Editing a minibinder against a Marinimicrobia SPOR domain-containing protein

The target is a SPOR domain-containing protein from a Marinimicrobia bacterium: MYKKKLSMKIIKIICSMFVLLSCNEQQIWQEIESGKTIKVFPKKFNITNSSNYIYKWSKPIGKNESKMDYNINHDKLLFTPISNGEYRITLEIENMMKEKVHEEIFFFNVINEKKNVSANKVVNDKKNKNEIIINNIYTIQVASWTSKDKAKEDMFELIELGFDTYIEEFYDSKNNIQRWRVRIGSFKNKELALKVKNKLSEFRGEDPWIAYIK

The starting binder is: NDVSPEELEEMIVRAIRLLRELSYGYYELEVKYGGNPEFQKRSKAFKKVHKELARRAREADKRGGEGADEAYREIEQLYEQLIQAFKELKSI

All structures and binding effects described here are computed predictions, not experimental measurements.

The first variant is Arg58Val + Glu80Trp. The binder's Arg58, on helix 2, forms salt bridges with target Glu153 and Glu160 and rests on Phe156, while Glu80, on helix 3, pairs with target Lys98. Swap these in and the binder is predicted to end up much weaker, with no reliable placement on the target. Lost charge pairing could be responsible, as could the bulk of tryptophan. The starting design remains the template, the best design so far and the one edited next.

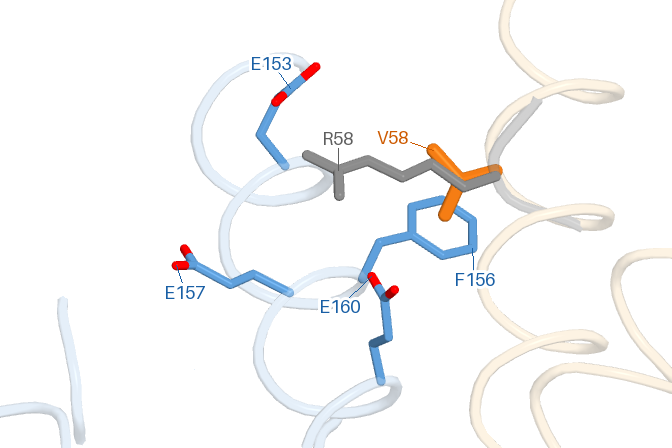
Arg58Val near target Glu153, Phe156 and Glu160, with the old side chain gray, the new one orange and target residues blue. In every panel, a dashed line is a polar contact in that particular model; only those that persist from model to model count as bonds in the text.

Next is Arg20Gln, on helix 1. The arginine pairs with target Asp164, hydrogen bonds to the Thr165 backbone and lies against Tyr166. My reading of the prediction is that binding is essentially unchanged. Glutamine keeps the backbone bond and still touches Asp164, while binder Tyr27 gains hydrogen bonds to Asp164, perhaps offsetting the lost salt bridge. The edit is not kept.

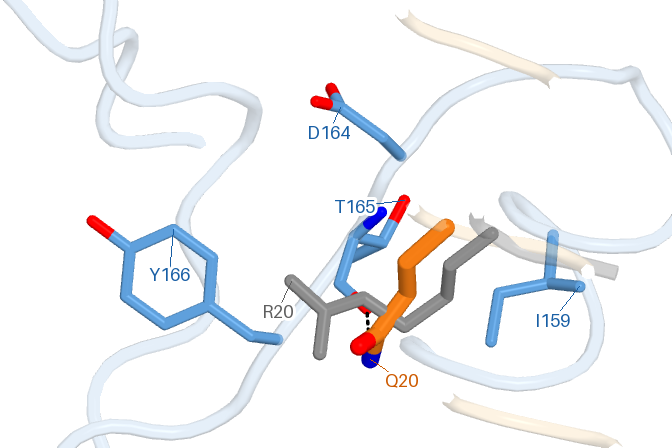
Arg20Gln beside target Asp164, Thr165 and Tyr166.

In Leu18Ile + Glu21Pro + Lys51Gln, the binder's original leucine touches target Met96 and Met97, its glutamate has no lasting contact, and its lysine lies against target Glu160. The computed verdict is strongly unfavorable, and no dependable complex emerges. I suspect the proline, which cannot donate the backbone hydrogen bond that the middle of helix 1 needs, but the edits are not separated.

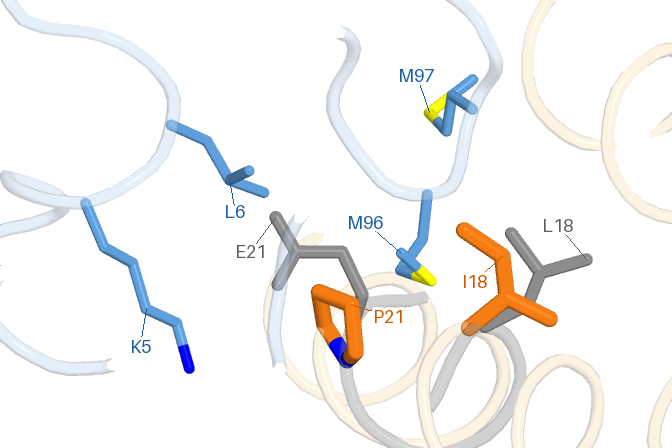
Glu21Pro and Leu18Ile with target Lys5, Leu6, Met96 and Met97.

The template then receives Ile16Met + Ser23Pro + Lys51Arg. Binder Ile16 sits on target Phe156 and Lys51 on Glu160; Ser23 hydrogen bonds to the backbone of target Gly162 and nestles against Phe163 and Asp164. The modelled outcome is a steep decline, again without a trustworthy binding geometry. The other edits are conservative, so the likeliest culprit is a proline distorting helix 1 just where it meets the target loop.

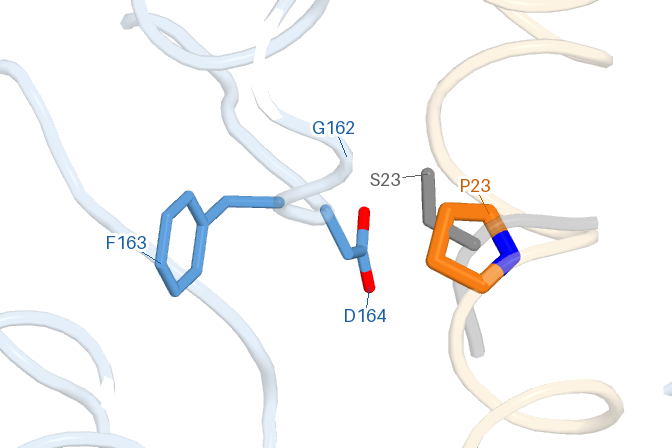
Ser23Pro beside target Gly162, Phe163 and Asp164.

Ser23Ala + Arg58His + Ile83Ser alters that same serine, the arginine bridging target Glu153 and Glu160, and a helix 3 isoleucine touching target Met97. With these swaps the binder is predicted to be stronger, and this becomes the template. Ala23 stays against Phe163 and Asp164, His58 hydrogen bonds to Glu153 while remaining on Phe156, and Ser83 lets go of the target. The binder repositions: its Tyr24 and Tyr27 reach target Asp164 and Lys199, respectively, and its Arg17 and Leu22 leave target Ser51 and Met97. Alanine suits a helix and may seat well against the loop, but no single edit can claim the gain.

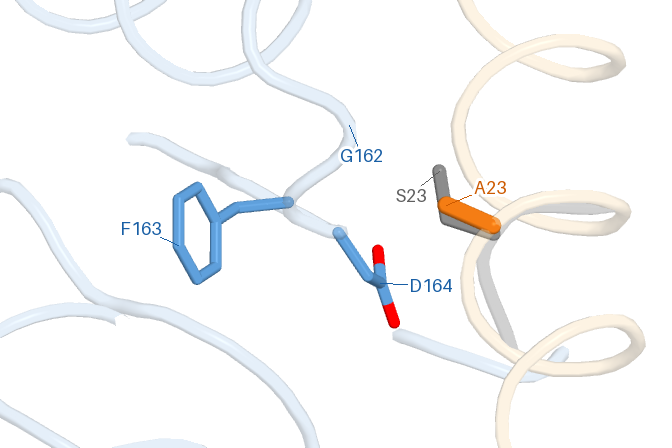
Ser23Ala beside target Gly162, Phe163 and Asp164.

Ala57Val changes a helix 2 residue that only grazes target Phe156. Going by the model, it strengthens binding. The binder shifts and valine makes real contact with the ring, so the extra methyl groups probably fill a gap and bury more nonpolar surface. Val57 joins the template.

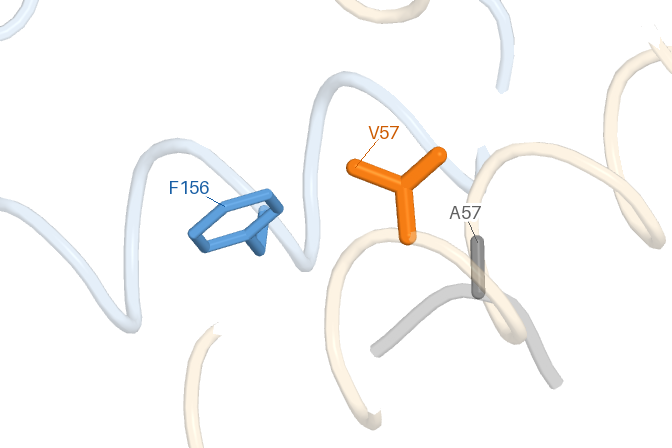
Ala57Val next to target Phe156.

Glu9Gln + His58Arg pairs an edit away from the interface, on helix 1, with replacement of the histidine touching target Glu153 and Phe156. The predicted verdict is neutral, so the template stands. Gln9 makes no contact either. In an adjusted pose, Arg58 keeps Phe156 and trades the Glu153 hydrogen bond for a salt bridge to Glu160. Either side chain seems able to cover the ring and engage a nearby acid, which suggests histidine was not the main source of the earlier gain.

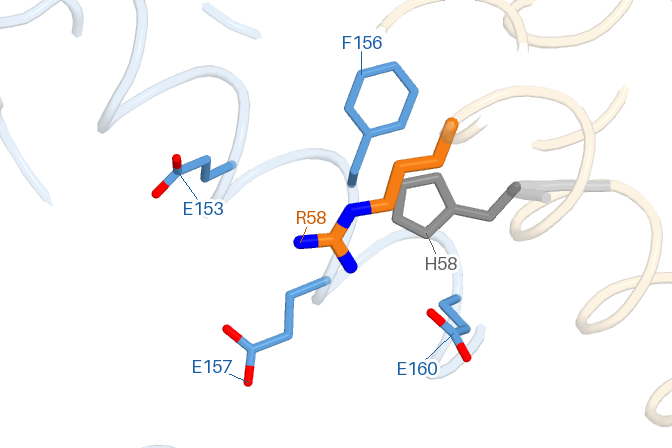
His58Arg among target Glu153, Phe156, Glu157 and Glu160.

His50Tyr enlarges a helix 2 residue that lies against target Ile159 and Gly162. The computed result is a sharp decline, although tyrosine keeps those neighbors, adds Glu160 and hydrogen bonds to the Ile159 backbone. The cost may lie in how the binder moves to accommodate it: its Ala54 comes off Ile159, its Tyr27 comes off target Lys199, and its Arg14 approaches the like charge of target Lys98. A side chain can gain contacts while the interface as a whole suffers.

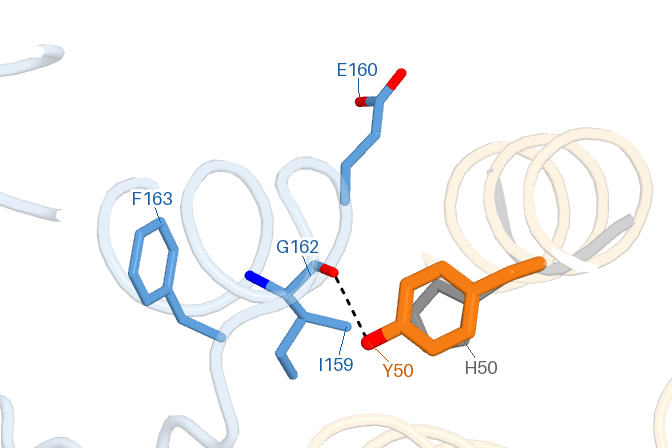
His50Tyr with target Ile159, Glu160, Gly162 and Phe163.

Arg20Gln + Lys47Gln revisits the arginine, which now pairs with target Asp164 and touches Tyr166, and also changes a helix 2 lysine with no stable partner. Make both swaps and the modelled binder comes out stronger; both are carried forward. Gln20 touches Asp164 and hydrogen bonds to the Thr165 backbone, while Gln47 stays free of the target. Binder Tyr27 moves from target Lys199 to Asp164, bonding to its side chain and backbone. That network is a plausible reason, but similar bonds appeared with Arg20Gln alone without a predicted gain, so Lys47Gln or the intervening edits may matter too.

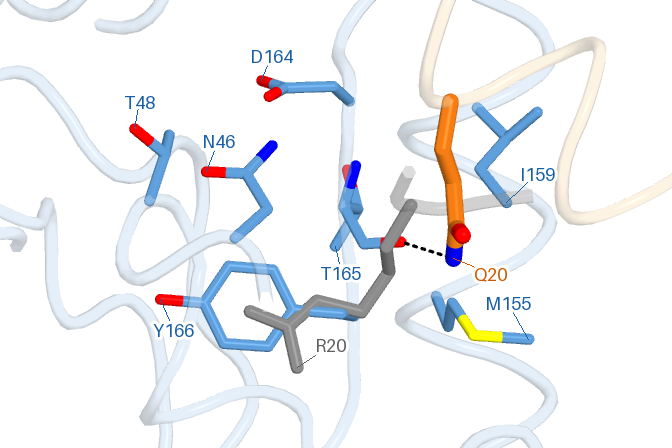
Arg20Gln with target Ile159, Asp164, Thr165 and Tyr166.

In Tyr24Gln + Ala54Met, the helix 1 tyrosine lies across target Asp164 and Phe187, and the helix 2 alanine sits against target Ile159 and Glu160. The prediction says binding weakens greatly, with no credible docked arrangement. Losing the ring may strip cover from Phe187, or methionine may be too large where the helices approach closely. The template keeps both original residues.

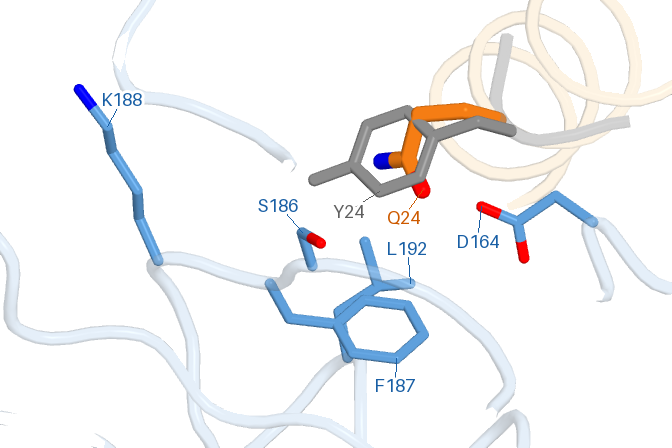
Tyr24Gln near target Asp164, Ser186, Phe187 and Leu192.

Arg63Lys + Gly64Val alters the end of helix 2 and the following loop, where neither residue engages the target. Here the computed verdict is neutral, and the edits are left behind. The new side chains also make no contact. The binder shifts so that its Leu22, Ser83 and Phe86 touch target Met97, which apparently adds little.

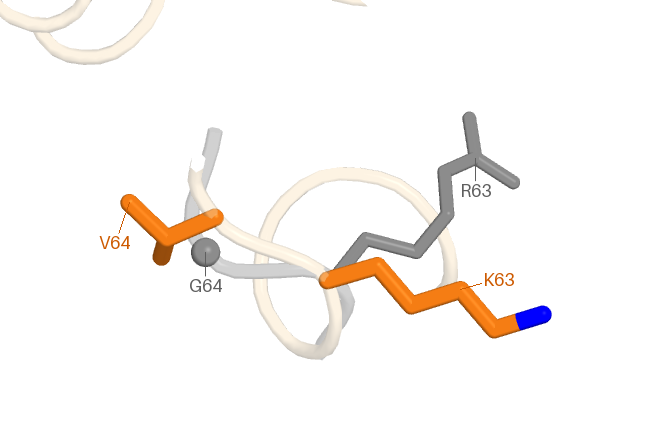
Gly64Val and Arg63Lys, with no target residue near enough to show.

Gln20Glu puts an acid in place of the amide that touches target Asp164 and bonds to the Thr165 backbone. The predicted outcome is a large decline. Glutamate still lies against Asp164, but the backbone bond is gone and the pose changes. Since the shape is nearly identical, the likely causes are repulsion between neighboring carboxylates and the loss of a hydrogen bond donor.

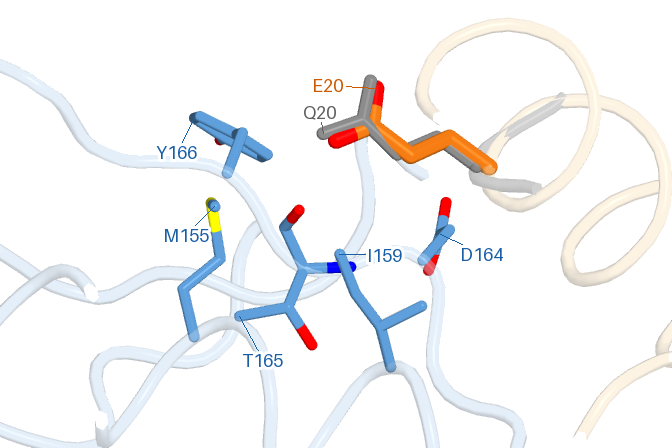
Gln20Glu with target Ile159, Asp164, Thr165 and Tyr166.

Leu19Gln + His58Arg changes a helix 1 leucine resting on target Ile159, along with the histidine at target Glu153 and Phe156. Swap these in and the binder is expected to be far weaker. Gln19 still reaches Ile159, and Arg58 again takes Phe156 and Glu160, but binder His50 exchanges its packing on Ile159 for a backbone hydrogen bond, and Val57 leaves Phe156. Arginine was tolerated on an earlier template, so I suspect the polar amide placed against a hydrophobic side chain.

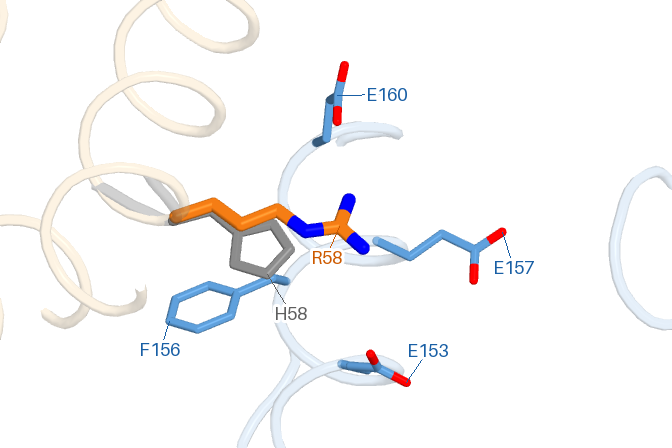
His58Arg among target Glu153, Phe156, Glu157 and Glu160.

Next comes Arg17Tyr + Arg55Ile + His58Leu. Binder Arg17 now has no regular partner, Arg55 forms a salt bridge with target Glu160, and His58 bonds to Glu153 over Phe156. On the model's evidence, this weakens binding substantially. Tyr17 finds target Asn52, and Ile55 and Leu58 still touch Glu160 and Phe156, respectively, but their polar bonds vanish and binder Asp61 slips off Phe156. Leaving the target's acids without partners is a plausible cost, though the edits are confounded.

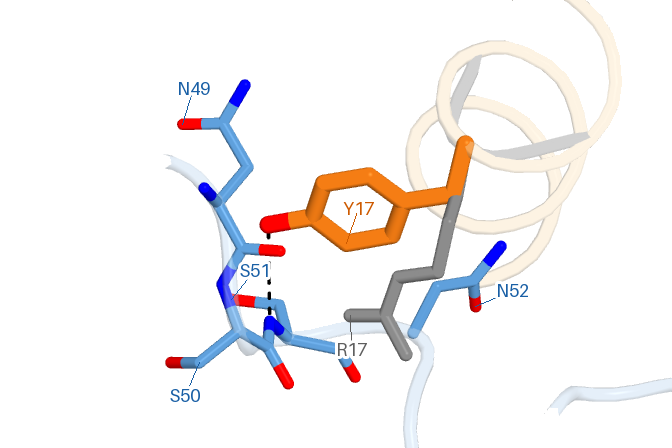
Arg17Tyr near target Asn49, Ser50, Ser51 and Asn52.

Glu30Ser shortens the helix 1 residue that pairs with target Lys199. The modelled verdict is heavily unfavorable. Serine does not reach the target, and as the binder moves, its Gln20 loses contact with target Asp164 and its Tyr27 loses the bond to that side chain. The salt bridge probably holds this end of the helix in register.

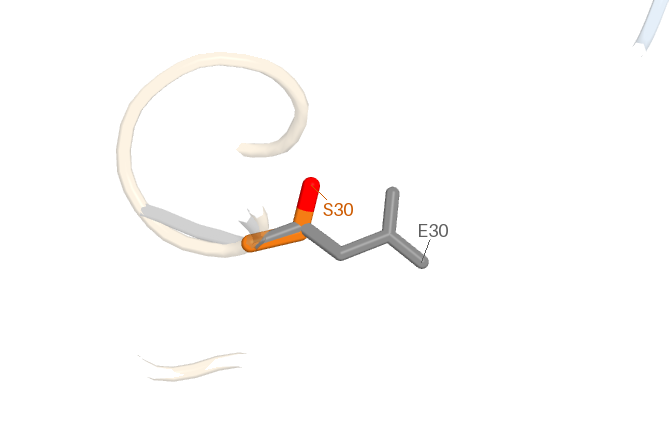
Glu30Ser, with no target residue near enough to show.

Glu6Phe + Gln20Asp changes a noncontacting residue near the binder's N terminus and the glutamine beside target Asp164 and Thr165. The computed outcome is a decline, though milder than with glutamate at position 20. Phe6 finds no partner, while Asp20 touches Asp164 and keeps a bond to the Thr165 backbone. Like charges may again be the trouble, softened by the surviving bond, but a contribution from Phe6 cannot be excluded.

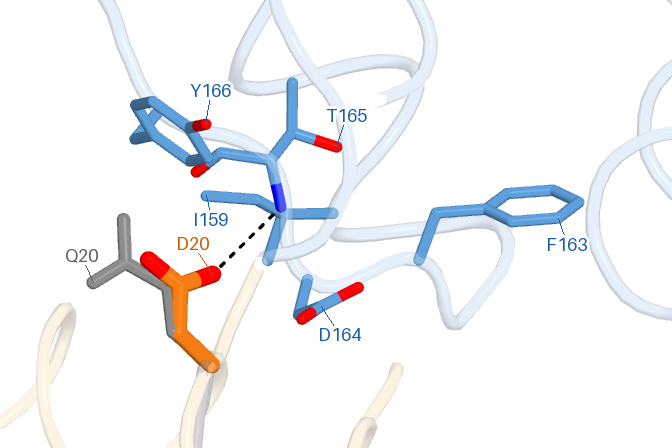
Gln20Asp with target Phe163, Asp164, Thr165 and Tyr166.

Tyr27Lys replaces the helix 1 tyrosine that hydrogen bonds to target Asp164 and lies against Phe187 and Val196. With this swap the binder is predicted to end up much weaker. Lysine merely brushes target Gly162, forming no salt bridge with Asp164, and binder Gln20, Ala23 and Tyr24 all lose contacts with that loop. Tyrosine's combination of a flat nonpolar ring and a well-placed hydroxyl seems to support the whole patch.

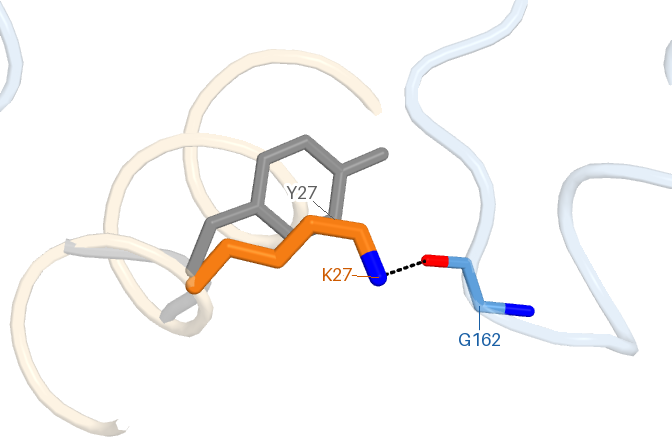
Tyr27Lys near target Gly162.

Pro5Ala + Glu30Leu + Ala54Lys alters an N-terminal proline clear of the target, the glutamate paired with target Lys199, and the alanine against target Ile159 and Glu160. My reading of the prediction is that binding weakens severely, and no convincing complex forms. Removing the Glu30 charge was already costly on its own, and a long side chain at position 54 may add crowding.

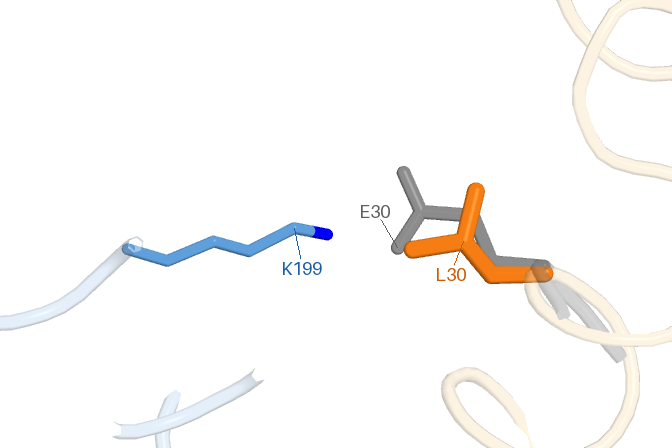
Glu30Leu near target Lys199.

The best design overall, predicted to bind far better than the start and with a confidently modelled interface, carries Arg20Gln + Ser23Ala + Lys47Gln + Ala57Val + Arg58His + Ile83Ser: NDVSPEELEEMIVRAIRLLQELAYGYYELEVKYGGNPEFQKRSKAFQKVHKELARRVHEADKRGGEGADEAYREIEQLYEQLSQAFKELKSI

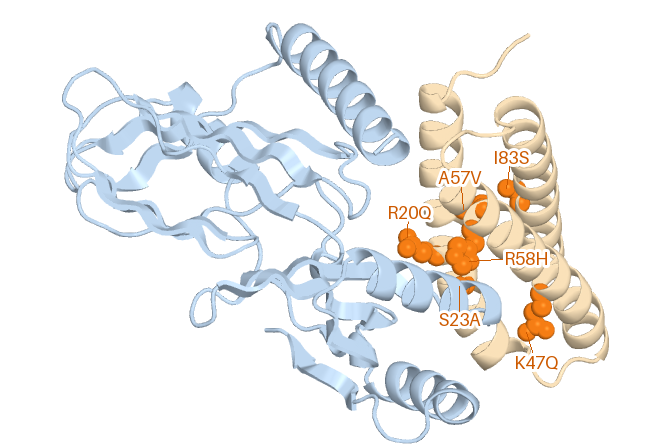
The final complex, with the target pale blue, the binder pale orange and the side chains that differ from the start as orange spheres.

The predictions favor a binder whose first two helices cover the target's Phe156 and Ile159 and the adjoining loop around Asp164. They favor hydrophobic side chains at binder positions 16, 19 and 57, with valine preferred over alanine against Phe156. Around that patch, histidine or arginine at 58 and arginine at 55 meet the target's glutamates, and Asp61 pairs with target Lys152. Along the loop, the favored arrangement is a hydrogen bond donor such as glutamine at binder position 20, a small residue at 23, and tyrosines at 24 and 27 against target Asp164 and Phe187, with Glu30 reaching target Lys199. Tyr27, Glu30 and Val57 are each supported by a single-edit comparison, whereas the starting contacts with target Met96 and Met97 appear dispensable.

The predictions disfavor an acid at binder position 20, tyrosine at 50, and loss of the Tyr27 ring or the Glu30 charge. Less certainly, because these edits came in combinations, they also argue against proline within helix 1, a polar residue at 19, long side chains at 54, and purely aliphatic residues at 55 and 58.